Q: A tryptophan on a helix of the bacterial regulatory protein RecX lies against a nanobody's CDR1 and CDR2. How does the rest of the interface look?

The RecX target sequence: MCQVSSKTPVSAWWKAQELLARRAHGTQELINKLRLRDFPPDEIDAAIKRLFEKGILDDEAFAERLTEELFSRRGYGFHAVLLRLRQKGLDFDLCHRVVKNFFMEIDNDEMSAAILRLVARRRAHEKDKNRLFAWLKRRGFRGDEITRALHDYEIE

The starting nanobody: EVQLVESGGGLVQAGGSLRLSCAASGFTFSLAFLYWYRQAPGKEREWVAAIAFGGDTNYADSVKGRFTISRDNSKNTVYLQMNSLKPEDTAVYYCNVIGRVRGYGGAEYWGQGTQVTVSS

Computed backbone of the complex, before any changes:
Amino acid sequence: MCQVSSKTPVSAWWKAQELLARRAHGTQELINKLRLRDFPPDEIDAAIKRLFEKGILDDEAFAERLTEELFSRRGYGFHAVLLRLRQKGLDFDLCHRVVKNFFMEIDNDEMSAAILRLVARRRAHEKDKNRLFAWLKRRGFRGDEITRALHDYEIE
Amino acid sequence: EVQLVESGGGLVQAGGSLRLSCAASGFTFSLAFLYWYRQAPGKEREWVAAIAFGGDTNYADSVKGRFTISRDNSKNTVYLQMNSLKPEDTAVYYCNVIGRVRGYGGAEYWGQGTQVTVSS
């Protein structure tokens, strides 16, 4: 004796749409998130196929958007941006091309201004240029960029 | 730049119907996730219904079978058809959107709300 119709549970397709509304995702990143939620592999494959067919998934566009976010809003330099893109499971040649192209459009004055804004947002005047240099290196900036930005920075 | 304008609220007798609208602008509506929430006096805001950009819907148990959420991407508008209204449905109803204006991240937006009052 059958019964009461049950309510539709959340599908991989529903979850994929929810994740993409909150931010852009790369293809492998989205697959990994759906797998971690234990959706059946065939549901995941179908959801990804639908997103590709509709032109919603585009790894190059995702890489471009994340690069801008990491540099412009989060204050990461070339090396950290590249590392973070690769950690999303994106193709190596794609990551390198996108990040290189983005940073080539940033001249020395723009880069120095970005670094100095980041330093200014740090809570206290840092009296040790070596500590500032090390901190900026950890954020992925190149040594020449840091040296140029900090050339006239007041230590005292 | 982002605008959400609700309309369609009012006073209605129990058992009656109302249709709420939320006209949206300033973001990529076709990829947005759209919600209706409500808040009765003295209570916390509660989720009512959701519609994904692919058209899939989901509802709170208290309204399932009585309310229908829909969207019209050509008009950038989300709707809530409310049937078999009960006094317990009395609340300010809010349109809520998760959507991307540009770039990587999305943001959450709220309308000003529209009052629905269901008399017994």
């Amino acid at each position: 004796m059958c019964q009461v119709s049950s309510k539709t549970p959340v599908s991989a397709w529903w979850k994929a749409q929810e994740l993409l509304a909150r931010r852009a995702h790369g293809t492998q990143e989205l697959i990994n998130k759906l797998r971690l939620r234990d959706f059946p592999p065939d549901e995941i494959d179908a959801a990804i196929k639908r997103l590709f067919e509709k032109g919603i998934l585009d790894d190059e566009a995702f890489a471009e958007r994340l690069t801008e976010e990491l540099f412009s809003r989060r204050g990461y330099g070339f090396h950290a941006v590249l590392l973070r893109l690769r950690q999303k499971g994106l193709d190596f040649d794609l990551c390198h091309r996108v990040v290189k192209n983005f940073f080539m459009e940033i001249d020395n004055d723009e880069m120095s201004a970005a670094i100095l804004r980041l330093v200014a947002r740090r809570r206290a005047h840092e009296k040790d240029k070596n500590r500032l240099f090390a901190w900026l290196k950890r954020r992925g900036f190149r040594g020449d960029e840091i040296t140029r930005a900090l050339h006239d920075y007041e230590i005292e | 730049e982002v605008q959400l304008v609700e309309s369609g609220g009012g006073l209605v007798q129990a058992g009656g119907s109302l249709r709420l609208s939320c006209a949206a602008s300033g973001f990529t509506f076709s990829l947005a996730f759209l919600y209706w929430y409500r808040q009765a006096p003295g209570k916390e805001r509660e989720w009512v219904a959701a519609i994904a950009f692919g058209g899939d819907t989901n509802y709170a148990d208290s309204v399932k079978g009585r309310f229908t959420i829909s969207r019209d991407n050509s008009k950038n508008t989300v709707y809530l058809q409310m049937n078999s209204l009960k006094p317990e449905d009395t609340a300010v109803y809010y349109c809520n959107v998760i959507g991307r204006v540009r770039g990587y991240g999305g943001a959450e937006y709220w309308g000003q709300g529209t009052q629905v009052t269901v008399s017994s």

A: That is the target's Trp14, numbering each chain sequentially rather than by an antibody scheme. CDR1 and CDR2 also meet the target's Gln17 and Ile56, while CDR3 follows its Leu20 to Ala24 stretch and reaches a helix carrying Arg65 and Glu69. Every structure and outcome here is computed, with nothing measured in a lab.

Q: The first candidate combines R100A and Y104F in CDR3. Arg100 hydrogen-bonds to the backbone of target Leu20, and Tyr104 bonds to target Arg23 and Ala24 while lying across Phe62, Arg65, Leu66 and Glu69. What happens?

A: It underperforms in silico, so the start remains the baseline. Ala100 has no lasting contact, and Phe104 keeps the helix contacts but loses both bonds. The binder's Asp56 also loses its bond to target Gln17. Lost hydrogen bonds are a plausible cause, though neither swap can be singled out.

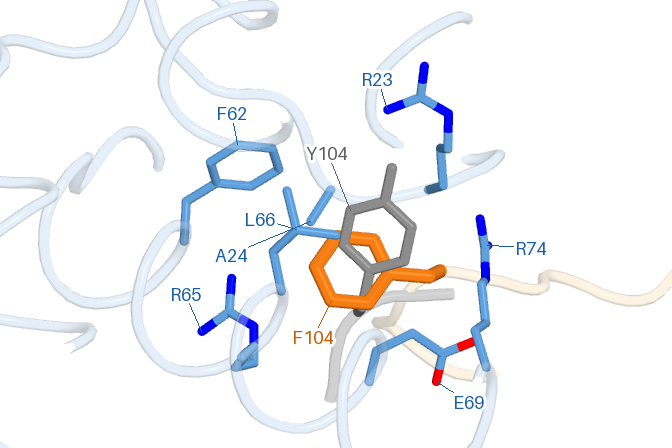
Y104F near target Arg23, Ala24, Phe62, Arg65, Leu66 and Glu69, with the old side chain gray, the new one orange and target residues blue. In every panel, a dashed line is a polar contact in that particular model; some don't hold up in repeat predictions, and the text doesn't count them.

Q: What about G105S with A107G? In CDR3, Gly105 grazes target Arg22 and Arg23, and Ala107 has no regular partner.

A: This is a predicted gain, and both swaps enter the baseline. Ser105 also brushes target Glu69, Gly107 stays clear, and the binder's Arg102 now sits near target Arg73. These contacts don't explain the gain; altered loop shape or flexibility might.

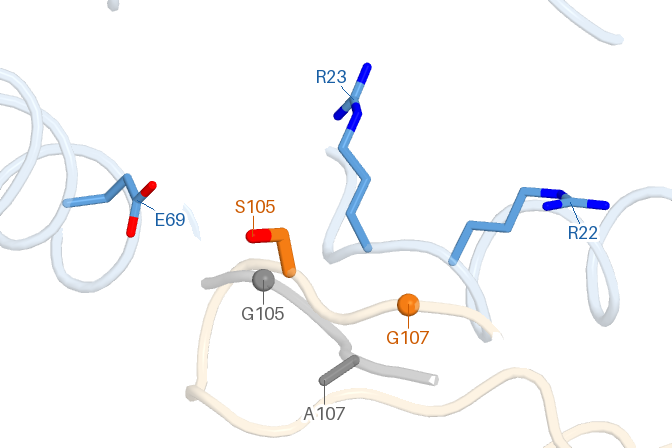
G105S and A107G, with target Arg22, Arg23 and Glu69.

Q: How does Y104L fare, given that Tyr104 bonds to target Arg23 and covers the patch around Leu66?

A: Predicted binding is essentially unchanged, and the baseline stands. Leu104 loses Arg23 but keeps the backbone bond to target Ala24 and the contacts with Phe62, Arg65, Leu66 and Glu69. Covering this patch apparently requires neither a ring nor a hydroxyl.

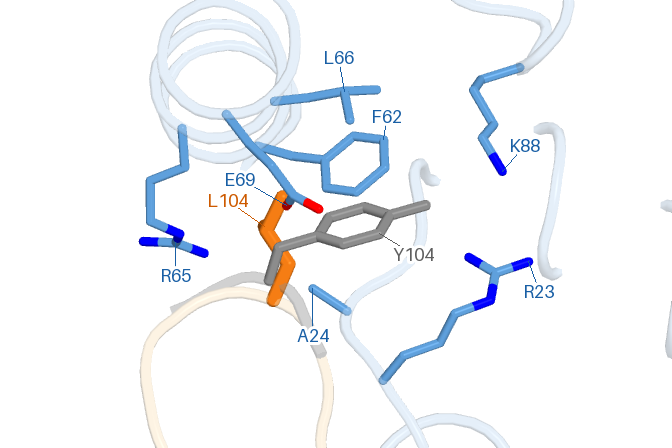
Y104L among target Arg23, Ala24, Phe62, Arg65, Leu66 and Glu69.

Q: In CDR2, Asp56 hydrogen-bonds to target Trp13 and Gln17 and rests against Trp14. What does D56S do?

A: Predicted binding is weaker, so Asp56 stays. Ser56 still meets Trp14 but makes neither bond, and a new contact between framework Trp47 and target Cys2 doesn't compensate. Serine is probably too short to replace a carboxylate that accepts bonds from both the indole and the amide.

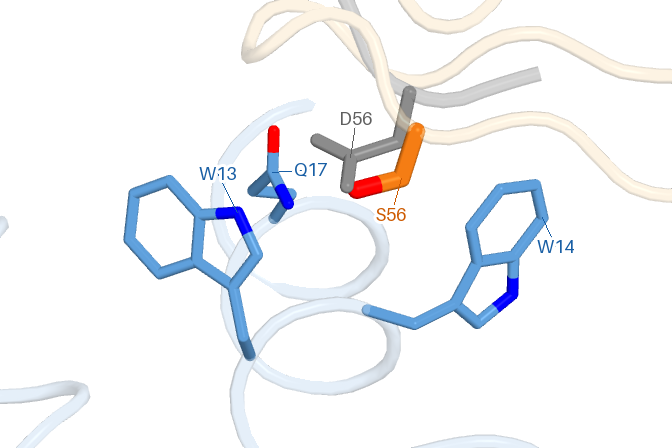
D56S beside target Trp13, Trp14 and Gln17.

Q: And F33A with R100N? Phe33 in CDR1 lies against target Trp14, Gln17, Glu18 and Ala21. In the baseline, Arg100 bonds to the backbone of target Leu20 and Arg23.

A: The pair brings a predicted loss and is set aside. Ala33 only skims Ala21, while Asn100 bonds to the backbone of Leu20 and Ala21. The binder also loses Asp56's bond to target Gln17 and Tyr104's packing against Arg23. Either swap could be responsible, perhaps by shifting how the loops sit.

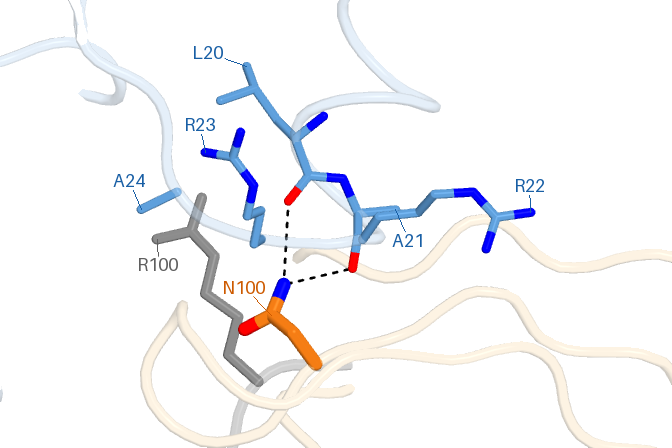
R100N along target Leu20 to Ala24.

Q: Another candidate joins G99S to R100M. Gly99 lightly touches target Ala21, and Arg100, besides its bonds, lies against target Arg23 and Ala24. How does it compare?

A: It underperforms by a large margin in silico, and the baseline holds. Ser99 touches as lightly as glycine. Met100 keeps the packing and gains a backbone bond to Ala21, but its side chain cannot replace arginine's hydrogen bonds. Binder Asp56 again loses its bond to Gln17. The missing donors may matter, as may the glycine's lost flexibility.

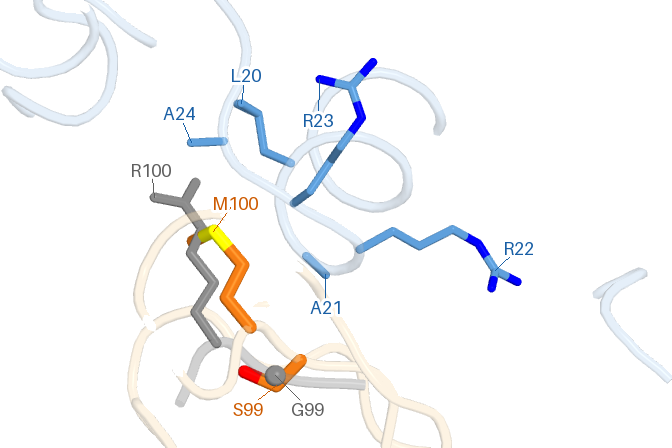
R100M and G99S, with target Leu20 to Ala24.

Q: What comes of F53L plus N58D in CDR2? Phe53 contacts target Gln17, Leu20, Leu51 and Ile56, with a backbone bond to Gln17, and Asn58 leans on target Trp14.

A: The prediction is a loss, so neither is kept. Asp58 still meets Trp14, but Leu53 touches only Gln17. The binder's Leu31 leaves target Ile56, and Asp56 loses its Gln17 bond. Leucine may fill this hydrophobic patch poorly, although the added charge could contribute.

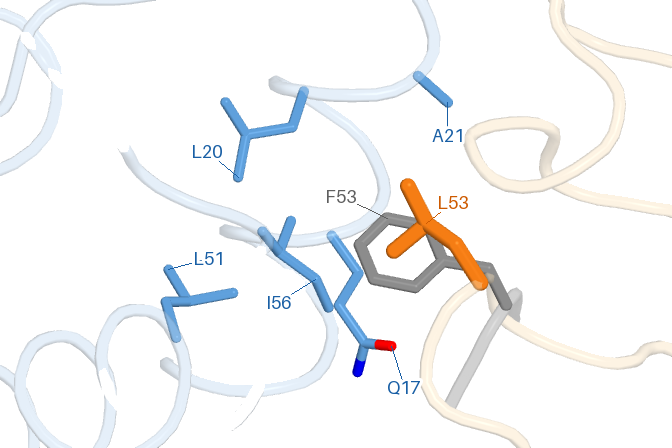
F53L near target Gln17, Leu20, Leu51 and Ile56.

Q: Ile98 in CDR3 sits against target Ala21 and Arg22. What is the effect of I98Y?

A: The candidate comes out level in silico, and Ile98 remains. Tyr98 keeps Arg22 and gives up Ala21. There seems to be room for a ring here, but no reward for it.

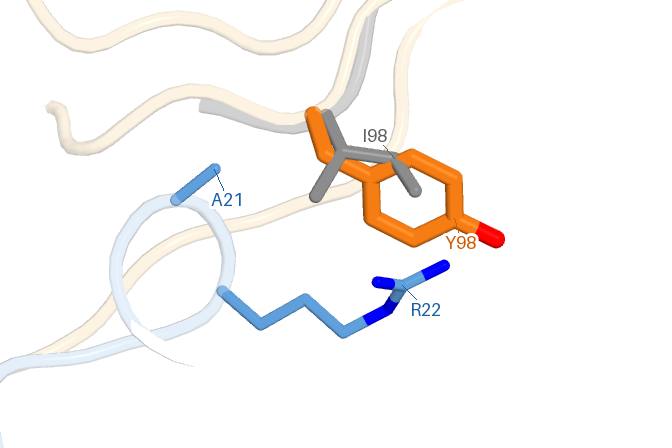
I98Y beside target Ala21 and Arg22.

Q: What about F53R, where the phenylalanine meets target Gln17, Leu20, Leu51 and Ile56?

A: Predicted binding is far weaker, and the baseline is retained. No reliable arrangement of the complex emerges, so new contacts can't be described. A charged group is probably costly to bury among those hydrophobic side chains.

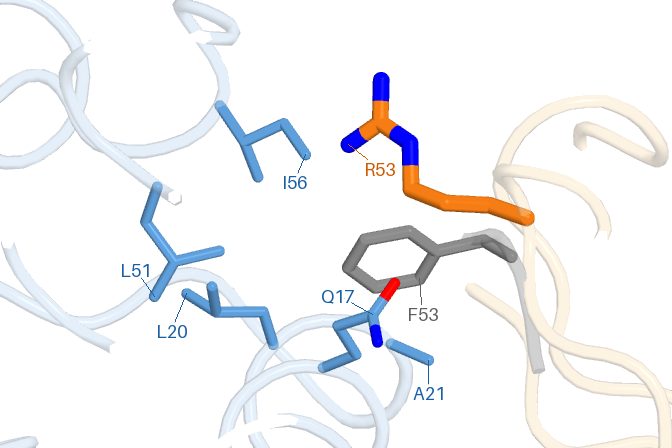
F53R with target Gln17, Leu20, Leu51 and Ile56.

Q: How do Y35F and Y104M do together? Tyr35 in CDR1 just reaches target Glu18, and Tyr104 spans target Arg23 and the Leu66 patch.

A: There is no clear predicted change, and neither is adopted. Phe35 grazes target Val4. Met104 loses Arg23 and Glu69 but keeps the Ala24 backbone bond and lies against Phe62, Arg65 and Leu66. As with leucine, a sizeable uncharged side chain seems sufficient.

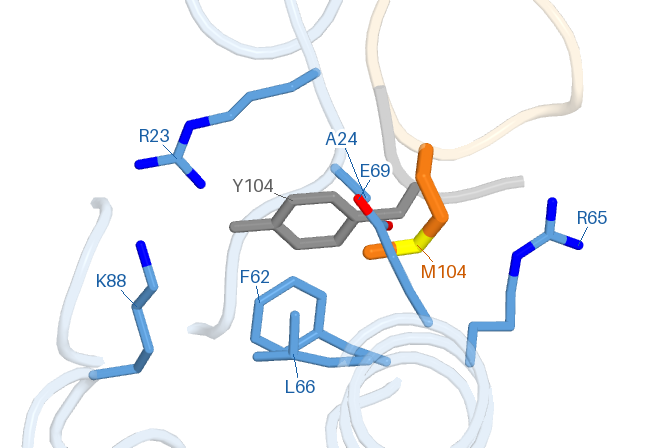
Y104M among target Arg23, Ala24, Phe62, Arg65, Leu66 and Glu69.

Q: Take R100Y with G103Q. Arg100 bonds to the target backbone at Leu20 and Arg23, near the like-charged Arg65, and Gly103 brushes target Ala24 and Arg65. What is the result?

A: A large predicted loss leaves the baseline in place. Tyr100 bonds to the backbone of Leu20, Arg23 and Ala24, and Gln103 makes only faint contact. However, binder Tyr104 stops packing against Arg23 and Arg65, and Asp56 loses its Gln17 bond. Backbone bonds from position 100 evidently aren't enough; the extra bulk of either swap may distort CDR3.

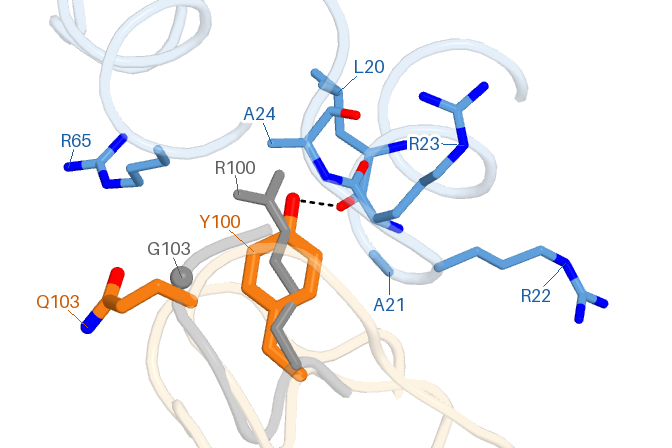
R100Y and G103Q, with target Leu20 to Ala24 and Arg65.

Q: And Y35F alone, at the tyrosine that skims target Glu18?

A: Predicted binding stays about the same, as does the baseline. Phe35 has no persistent target contact, suggesting that the hydroxyl contributes little.

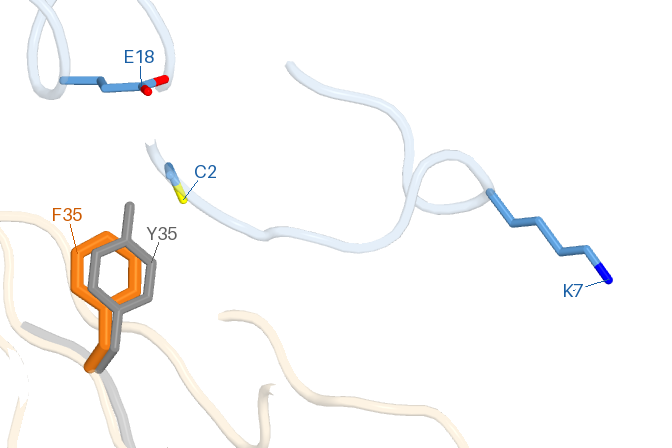
Y35F near target Cys2, Lys7 and Glu18.

Q: What happens with F53S and G54T? Phe53 covers target Leu20, Leu51 and Ile56, and both it and Gly54 bond to target Gln17 through their backbones.

A: This candidate underperforms in silico and is dropped. Ser53 merely grazes Gln17. Thr54 bonds to Gln17 and meets target Trp13 and Lys54, but the binder's Ala52 and Asp56 lose their hold on Gln17. Uncovering the hydrophobic patch would fit the other results at position 53, though threonine may share the blame.

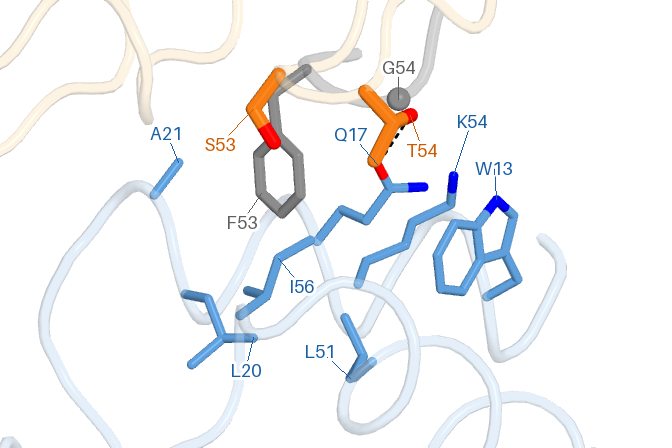
G54T and F53S, with target Trp13, Gln17, Leu20, Leu51, Lys54 and Ile56.

Q: Arg102 in CDR3 lies against target Arg73, which carries the same charge. What does R102H do?

A: It outperforms the baseline in silico and replaces it. His102 keeps the contact and hydrogen-bonds to Arg73, while framework Trp47 meets target Ser5. Histidine is mostly neutral and can accept a bond, so it probably relieves repulsion.

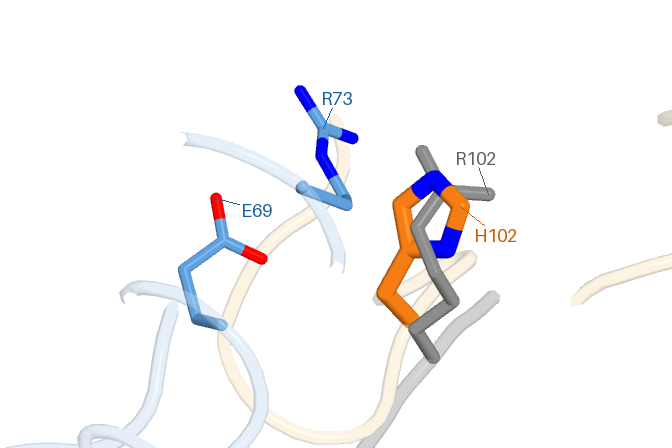
R102H near target Glu69 and Arg73.

Q: How about F33N with S105G? Phe33 contacts target Trp14, Gln17, Glu18 and Ala21, and Ser105 brushes target Arg22, Arg23 and Glu69.

A: Predicted binding is stronger, making this the baseline. Asn33 gives up Trp14 and Glu18, keeps Ala21 and hydrogen-bonds to the backbone of Gln17. The restored Gly105 skims the two arginines. A well-placed amide may be worth more than the ring, and alanine offered neither, but the two swaps aren't separated.

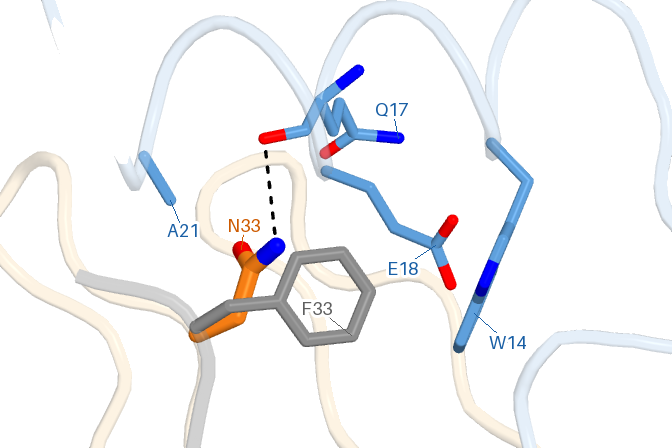
F33N beside target Trp14, Gln17, Glu18 and Ala21.

Q: And L31R with Y104R? Leu31 in CDR1 touches target Ile56, while Tyr104 bonds to target Arg23 and Ala24 and lies against Arg65, Leu66 and Glu69.

A: The predicted loss is large, so the baseline stands. The complex has no trustworthy modelled pose to read contacts from. Arg31 would bring charge to a hydrophobic contact, and Arg104 would sit among target arginines, so either could be the cause.

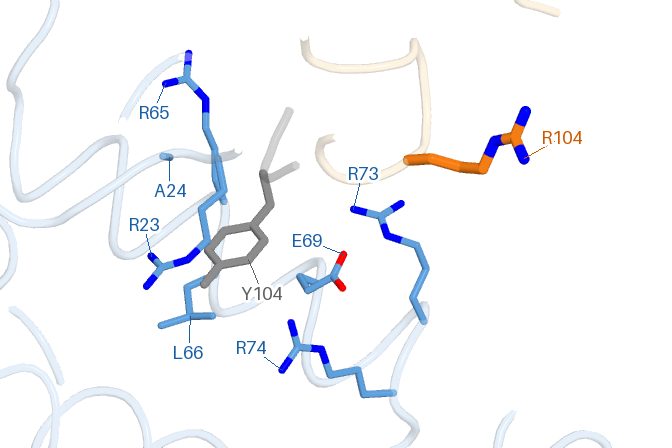
Y104R laid onto the earlier design's pose, with target Arg23, Arg65, Glu69, Arg73 and Arg74.

Q: Which design is best overall?

A: The one carrying F33N, R102H and A107G, with position 105 back to glycine. It far outperforms the start in silico, and its interface is confidently predicted. In that model His102 rests against target Arg73 without the hydrogen bond, which favors charge relief as the explanation.

Its sequence: EVQLVESGGGLVQAGGSLRLSCAASGFTFSLANLYWYRQAPGKEREWVAAIAFGGDTNYADSVKGRFTISRDNSKNTVYLQMNSLKPEDTAVYYCNVIGRVHGYGGGEYWGQGTQVTVSS

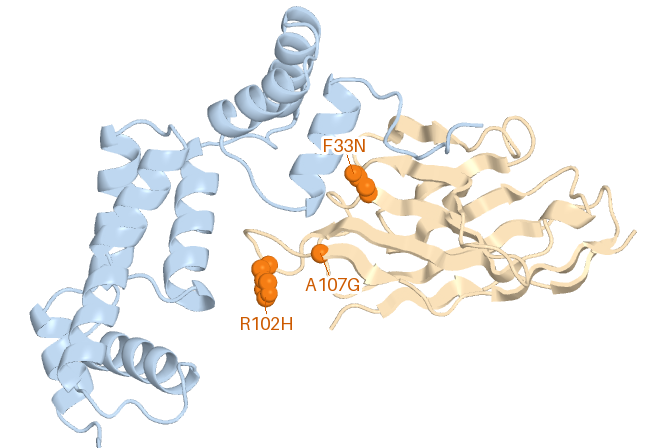
The final complex, with the target pale blue, the binder pale orange and side chains that differ from the start as orange spheres.

Q: What does this target want from a binder?

A: The predictions favor a large hydrophobic ring at binder position 53, over target Leu20, Leu51 and Ile56, with Leu31 alongside. They favor aspartate at 56, bonding to target Trp13 and Gln17; that Gln17 bond disappears in most candidates with a predicted loss. A small amide at 33 appears to suit the Gln17 backbone.

In CDR3 they favor keeping Arg100 against the target backbone at Leu20 and Arg23, although it is only ever replaced alongside another swap. Position 104 accepts tyrosine, leucine or methionine, each keeping the backbone bond to target Ala24, and histidine beats arginine at 102. Positions 35 and 98 tolerate the swaps tried. The predictions argue against shrinking 53 or 56, and against positive charge on the hydrophobic patch or beside target Arg73.